The target is a toxin-antitoxin system YwqK family antitoxin from a Marinimicrobia bacterium, possibly a single domain of it.

Target sequence: MTVQKFVRENQYDGIIKVHYSDSQLKSMRKYSNGKKYGKHEGWWPNGNKRYTYYFKEDQSVGQHFQWHSNGQLFSLKNFKNGLESGEQKAWDQNGNLMYKYIYHDGRKYGIQGSVVCNGMNELAEQN

Starting nanobody, numbered sequentially along the chain: QVQLVESGGGLVQPGRSLRLSCAASGYTIDPFILAWYRQAPGKQRELVASINSAGRTNYADSVKGRFTISRDNGKNTVYLQMNSLKPEDTAVYYCNVGLNEYWGQGTQVTVSS

This is the structural model for those sequences.
């Protein structure tokens, strides 16, 4: 049974923690009435932050962060009512800006930087 | 508009302490790696200390045990506590956010008798 199925079927209220071996925290996810709610955090095995997401009733809200395993910020995305809104930025693991775009009323503007490697980024950008 | 303002530098005698501060405005430092670099005349800029968003730190061997980097995300500020200062610590100290993203203008630290 997946975490998502458990949460939905039981209308779960609370925090679900997942660990790597040796009691290292891998993720901490918050739910209210079976829906994603509040702050969701994940960590790499080395203890560096991997992601921080915010939800309200399963919808992405606020600022979402993802990090490279070396601790450098990988992405900063802004959401409003489940949709990308405002400035979205991504950096390589050396801190060089790869791209920046502005999302307004569902449309992208001002794309900057190099091509995104979807295969490598897909795990880091999951929300 | 993004700004980084360093403060706390000056002239001090060997063995004394200084605390550097770097206040950011126009963005939050919370998700970024923060660092202090220094550059002495005629030398390359070198990493002194860094602290990531999880609070993990790294230090140059020459400053381990003497310097402490810290962050106060609520004040949008990074600090460098420099104890037991030596003449070889004389340099311009720069704060850095996001590795290659933002740099301060620098503050002079001079350690001399």
């Amino acid at each position: 049974m997946t975490v998502q199925k458990f949460v939905r079927e039981n209308q779960y209220d609370g925090i679900i923690k997942v660990h790597y071996s040796d009691s290292q925290l891998k993720s901490m996810r918050k739910y209210s009435n079976g829906k994603k709610y509040g702050k969701h955090e994940g960590w790499w095995p080395n203890g560096n932050k991997r992601y921080t997401y915010y939800f309200k009733e399963d919808q992405s809200v606020g600022q979402h962060f993802q990090w490279h395993s070396n601790g450098q910020l990988f992405s900063l995305k802004n959401f409003k009512n489940g949709l990308e809104s405002g400035e979205q930025k991504a950096w390589d693991q050396n801190g060089n800006l790869m791209y920046k775009y502005i999302y307004h009323d569902g449309r992208k503007y001002g794309i900057q930087g190099s091509v995104v490697c979807n295969g490598m980024n897909e795990l880091a950008e999951q929300n | 508009q993004v700004q980084l303002v360093e403060s706390g530098g000056g002239l001090v005698q060997p063995g004394r302490s200084l605390r550097l501060s770097c206040a950011a405005s126009g963005y939050t430092i919370d998700p970024f790696i923060l660092a202090w670099y220094r550059q002495a005349p005629g030398k390359q800029r070198e990493l002194v200390a860094s602290i990531n968003s999880a609070g993990r730190t790294n230090y140059a061997d020459s400053v381990k045990g003497r310097f402490t980097i810290s962050r106060d995300n609520g004040k949008n500020t990074v600090y460098l506590q420099m104890n037991s200062l030596k003449p070889e610590d004389t340099a311009v100290y720069y704060c850095n956010v996001g590795l290659n993203e933002y740099w301060g203008q620098g503050t002079q630290v001079t350690v001399s008798s």

All structures and binding effects described here are computed rather than measured.

## Trial 1: R56N and E101S

Binder R56, in CDR2, hydrogen-bonds to target N48 and the N46 backbone. Binder E101, in CDR3, forms a salt bridge with target K89 and a hydrogen bond with W91. With R56N and E101S, predicted affinity rises over the starting design, and this variant becomes the incumbent.

N56 still bonds to target N48, while S101 trades the glutamate's contacts for the G95 backbone. Binder N100 gains a backbone-to-backbone bond with target N94. CDR3 may sit better against that loop, but neither substitution is tested alone.

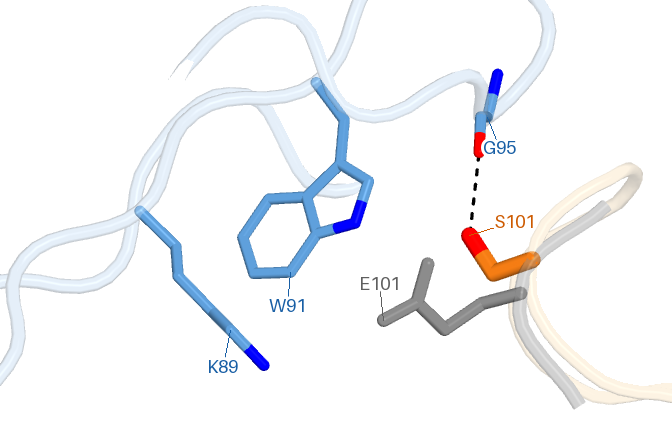
E101S beside target K89, W91 and G95, with the old side chain gray, the new one orange and target residues blue. Dashes in these pictures mark polar contacts in a single prediction; the text goes by what most predictions agree on, which may be fewer bonds.

## Trial 2: S53V and A54N

In CDR2, S53 rests against and hydrogen-bonds to target W67, while A54 grazes G47 and K49. S53V with A54N yields a tighter predicted binder, which becomes the incumbent.

V53 loses the hydrogen bond but stays against the tryptophan, and N54 bonds to the target's G47 backbone. Nonpolar packing on the ring and an amide facing the loop could both contribute.

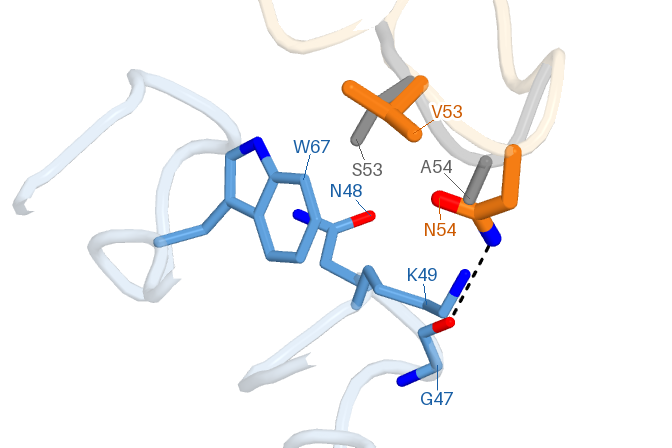
S53V and A54N with target G47, N48, K49 and W67.

## Trial 3: G98Y

G98, in CDR3, lightly contacts target Q72, N94 and G95. For G98Y, the predicted result is a large loss relative to the incumbent, which stays.

No reliable binding arrangement emerges, suggesting too little room for an aromatic ring.

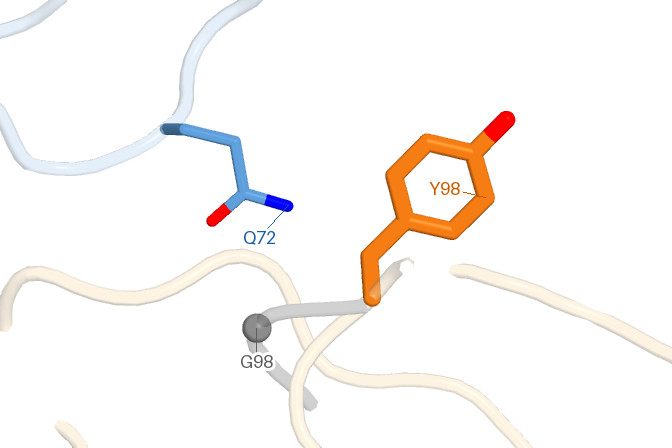
G98Y near target Q72.

## Trial 4: F32I

F32, in CDR1, lies against target L73 and W91. Against the incumbent, F32I is predicted to be much weaker and is dropped.

The variant cannot be placed with confidence. Isoleucine is hydrophobic but probably lacks the ring's reach and flat face.

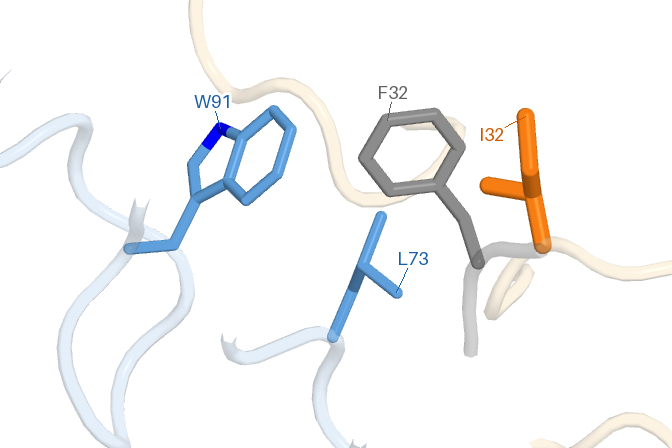
F32I with target L73 and W91.

## Trial 5: N54K

Binder N54 hydrogen-bonds to the target's G47 backbone. N54K is predicted to weaken binding greatly and is not kept.

The modelled complex is uncertain. Lysine removes the amide and may bring unfavorable positive charge near target K49.

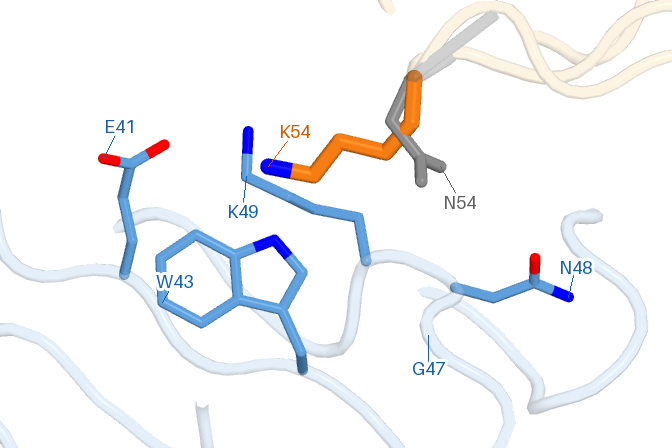
N54K laid onto the incumbent's pose, with target E41, W43, G47, N48 and K49.

## Trial 6: P31F

P31, in CDR1, nestles against target F65 and L73, and its backbone hydrogen-bonds to W67. Variant P31F behaves as a severely compromised binder in the prediction and is set aside.

It has no dependable placement. Phenylalanine may crowd this patch or loosen a loop shape that proline supports.

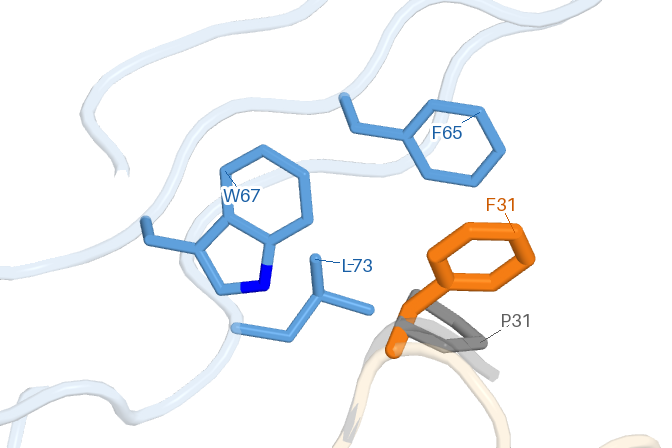
P31F with target F65, W67 and L73.

## Trial 7: F32V and S101A

Binder F32 covers target L73 and W91, and binder S101 bonds to the target's G95 backbone. With F32V and S101A, predicted affinity falls sharply, leaving the incumbent in place.

No convincing complex results. Losing the ring could suffice, as F32I suggests, though the serine hydroxyl also disappears.

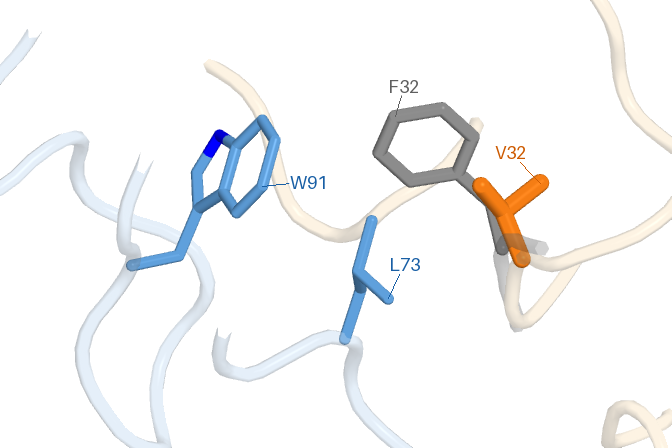
F32V laid onto the incumbent's pose, with target L73 and W91.

## Trial 8: L99Q and S101E

In CDR3, L99 leans on target Q72 and N94, while S101 bonds to the G95 backbone. L99Q with S101E yields a looser predicted binder and is discarded.

Q99 now bonds to the target's G95 backbone, and E101 regains K89 and W91. However, binder N100 loses its packing and backbone-to-backbone bond with target N94, and binder N52 loses its bond to target N48. The restored salt bridge apparently cannot offset these losses.

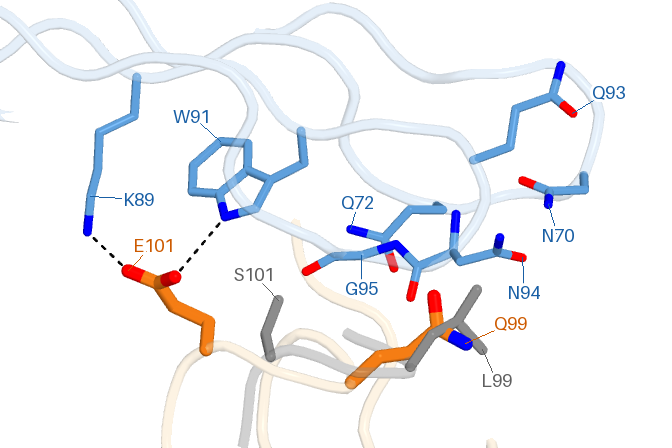
L99Q and S101E with target N70, Q72, K89, W91, Q93, N94 and G95.

## Trial 9: Y102S

Y102, in CDR3, only brushes target K89. For Y102S, the predicted result is a loss relative to the incumbent, which is retained.

S102 makes no lasting target contact, and binder L99 and N100 lose interactions with target N94. The tyrosine may therefore support the shape of CDR3.

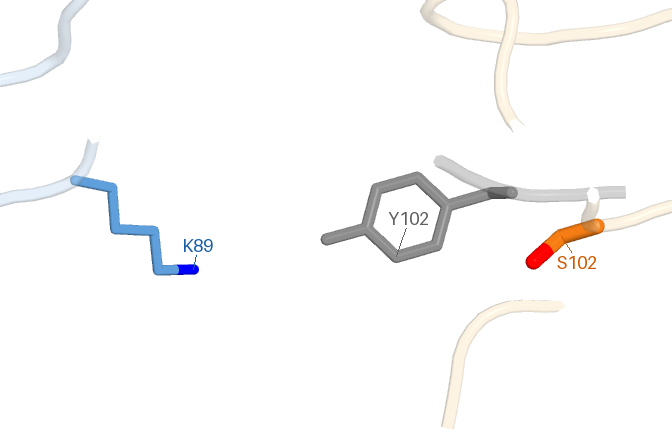
Y102S near target K89.

## Trial 10: G98K

Binder G98 sits at the edge of target Q72, N94 and G95. Compared with the incumbent, G98K is predicted to be far weaker and is not adopted.

Its placement is unresolved. A long, charged side chain probably fits this space poorly.

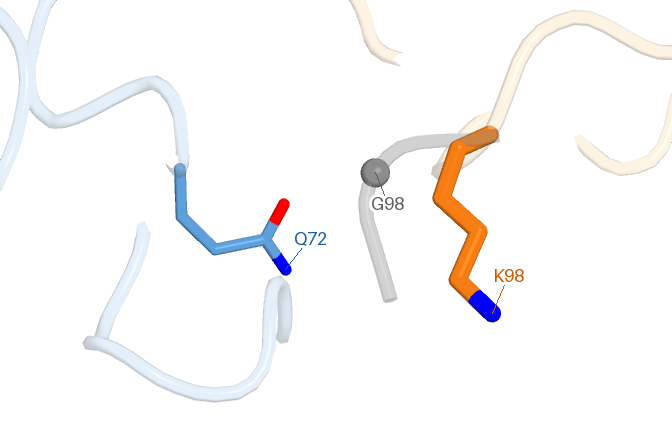
G98K near target Q72.

## Trial 11: P31I and G98A

Binder P31 contacts target F65, W67 and L73, while binder G98 skims Q72, N94 and G95. P31I with G98A is predicted to weaken binding greatly, so the incumbent stands.

No trustworthy arrangement is found. Replacing either proline or glycine could alter a loop's conformation, and this pair does not separate the effects.

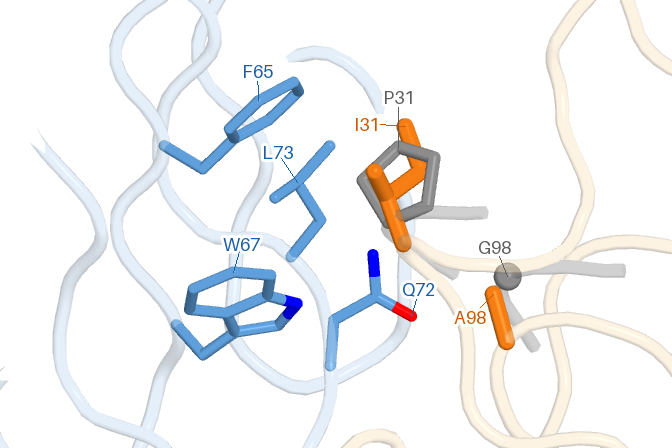
P31I and G98A with target F65, W67, Q72 and L73.

## Trial 12: N52V

N52, in CDR2, hydrogen-bonds to target N48. Variant N52V behaves as an improved binder in the prediction and becomes the incumbent.

V52 gives up that bond and rests against target G71. Binder N54 gains packing with target K49, and binder N56 gains a bond to the G47 backbone. A compact nonpolar group seems to seat CDR2 better, helping its neighbors engage.

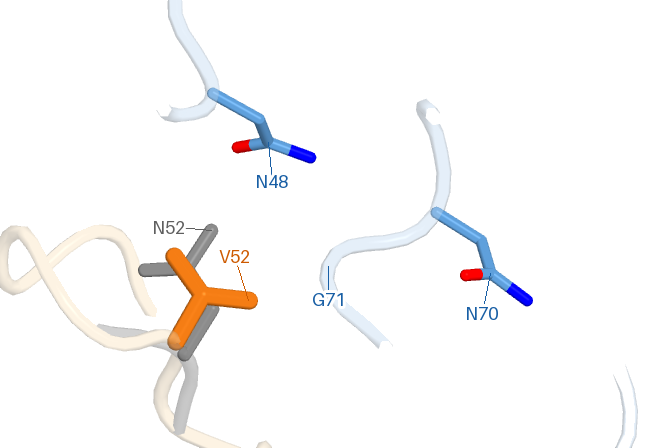
N52V with target N48, N70 and G71.

## Trial 13: Y27N and G98A

Y27, in CDR1, has marginal contact with target L76, K89 and W91, as binder G98 does with Q72, N94 and G95. With Y27N and G98A, predicted affinity falls steeply, and neither is kept.

The binder's position is uncertain. G98A is shared with trial 11, which makes it a suspect, but losing the tyrosine may also matter.

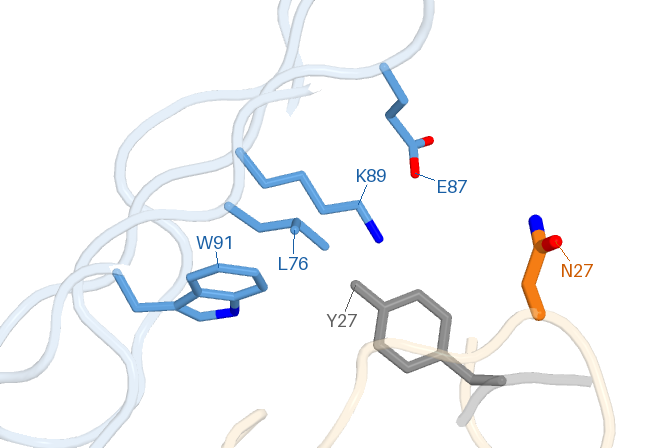
Y27N laid onto the incumbent's pose, with target L76, E87, K89 and W91.

## Trial 14: P31I and S101T

Binder P31 meets target F65, W67 and L73, and binder S101 bonds to the target's G95 backbone. P31I with S101T yields a looser predicted binder, leaving the incumbent unchanged.

Both new residues reproduce the old interactions, so the contacts do not explain the loss.

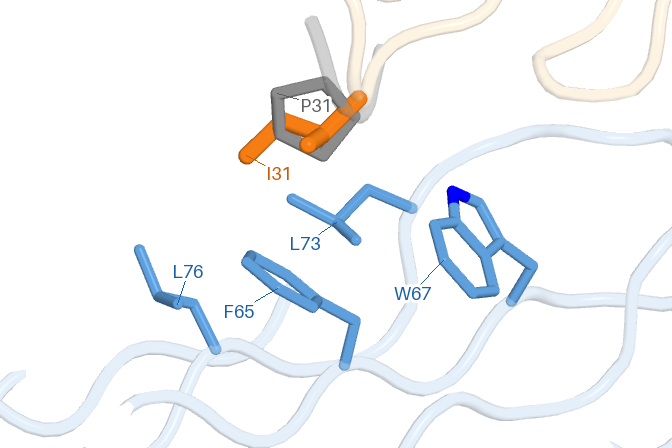
P31I with target F65, W67, L73 and L76.

## Trial 15: P31G and I33D

In CDR1, P31 touches target F65, W67 and L73, while I33 lies against G71 and Q72. For P31G with I33D, the predicted result is a large loss, and the incumbent remains.

No credible complex emerges. Glycine removes packing surface and rigidity, while aspartate may bury a charge.

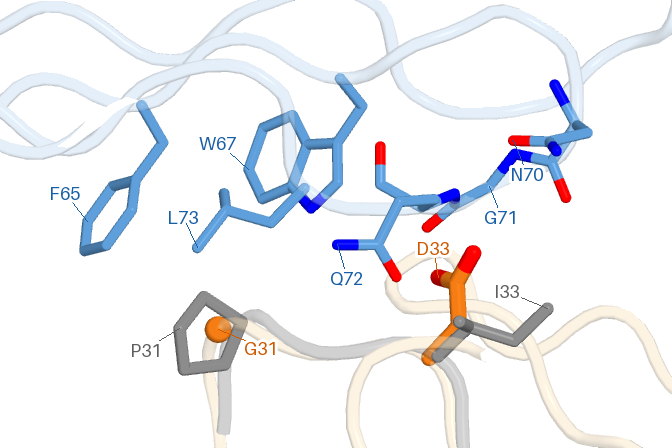
P31G and I33D laid onto the incumbent's pose, with target F65, W67, N70, G71, Q72 and L73.

## Trial 16: N54K and N100S

Binder N54 bonds to the backbone of target G47 and K49 and rests against K49. Binder N100 fits against target N94 and bonds to its backbone and to N96. Against the incumbent, N54K with N100S is predicted to be much weaker and is dropped.

K54 merely grazes target K49, and binder N56 loses its bond to G47. S100 keeps the bonds to target N94 but loses the packing and the N96 bond. Given trial 5, N54K could suffice to explain the drop.

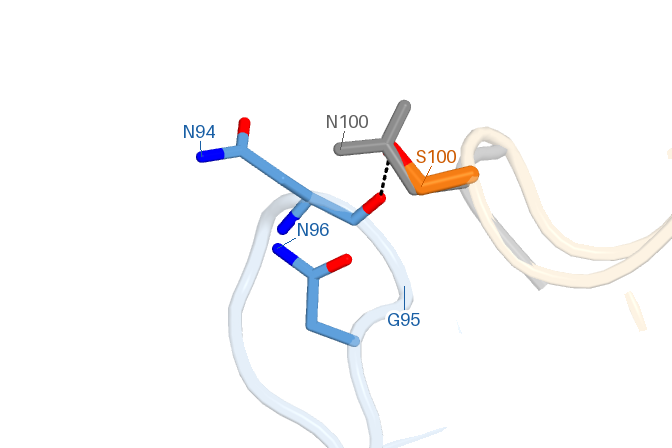
N100S with target N94, G95 and N96.

## Trial 17: Y102N

Binder Y102 has no persistent target contact in the incumbent. Y102N is predicted to weaken binding and is not retained.

N102 likewise stays clear of the target. Binder V52 gains contact with target N48, but binder L99 loses Q72 and N94, and binder N100 loses its backbone-to-backbone bond with N94. As with Y102S, an indirect effect on CDR3 seems likely.

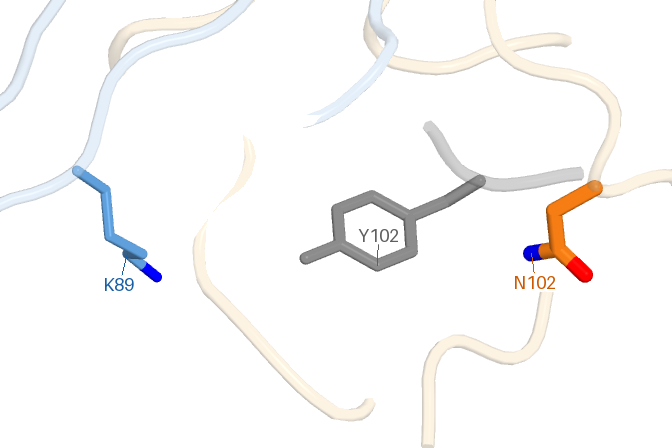
Y102N near target K89.

## Trial 18: G98S

Binder G98 makes glancing contact with target Q72, N94 and G95. Variant G98S behaves in the prediction as roughly equivalent to the incumbent, which stays.

S98 hydrogen-bonds to target Q72, perhaps offsetting the cost of replacing glycine. Because serine is tolerated, size alone cannot explain the losses in the G98A pairs.

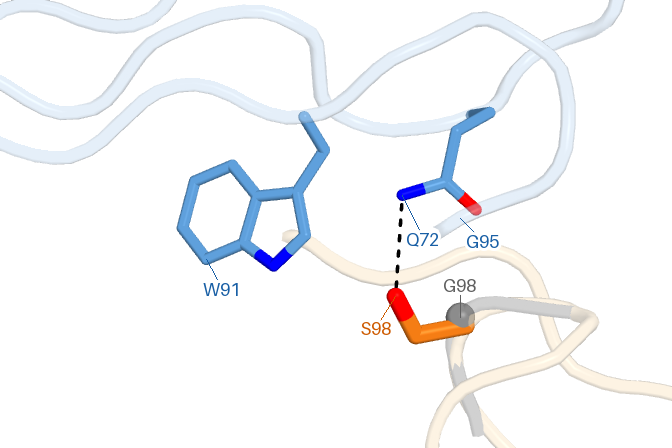
G98S with target Q72, W91 and G95.

## What the predictions favor

The best design comes from trial 12 and carries N52V, S53V, A54N, R56N and E101S. It is predicted to bind far better than the starting nanobody, with a confidently modelled interface.

Final sequence: QVQLVESGGGLVQPGRSLRLSCAASGYTIDPFILAWYRQAPGKQRELVASIVVNGNTNYADSVKGRFTISRDNGKNTVYLQMNSLKPEDTAVYYCNVGLNSYWGQGTQVTVSS

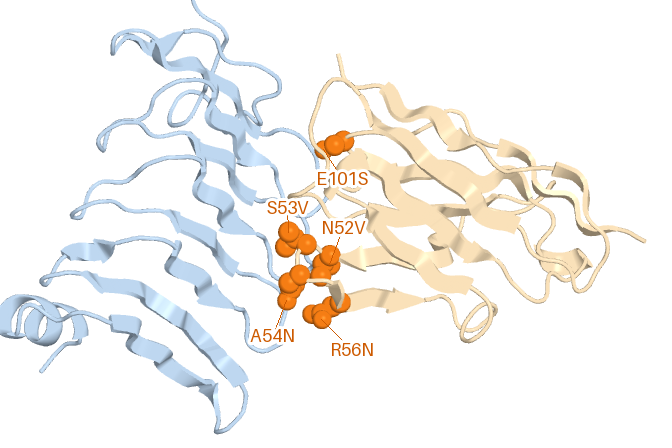
The final complex, with the target pale blue, the binder pale orange and side chains that differ from the start as orange spheres.

In CDR1, the predictions favor proline at 31 and an aromatic ring at 32 against the hydrophobic patch of target F65, W67, L73 and W91, with nonpolar I33 beside target G71 and Q72.

In CDR2, they favor compact nonpolar side chains at 52 and 53 against target G71 and W67. Neutral amides at 54 and 56 suit the target's G47 to K49 loop.

In CDR3, they favor glycine or serine at 98, then L99, N100 and S101 along target N94 to N96, apparently supported by Y102. Preferences at 33, 53, 56 and 99 to 101 rest on paired substitutions and are less certain.

The predictions argue against bulk at 31 or 98, smaller aliphatic residues at 32, lysine at 54 and small polar residues at 102. They also disfavor gaining a salt bridge to target K89 at the expense of the fit against N94.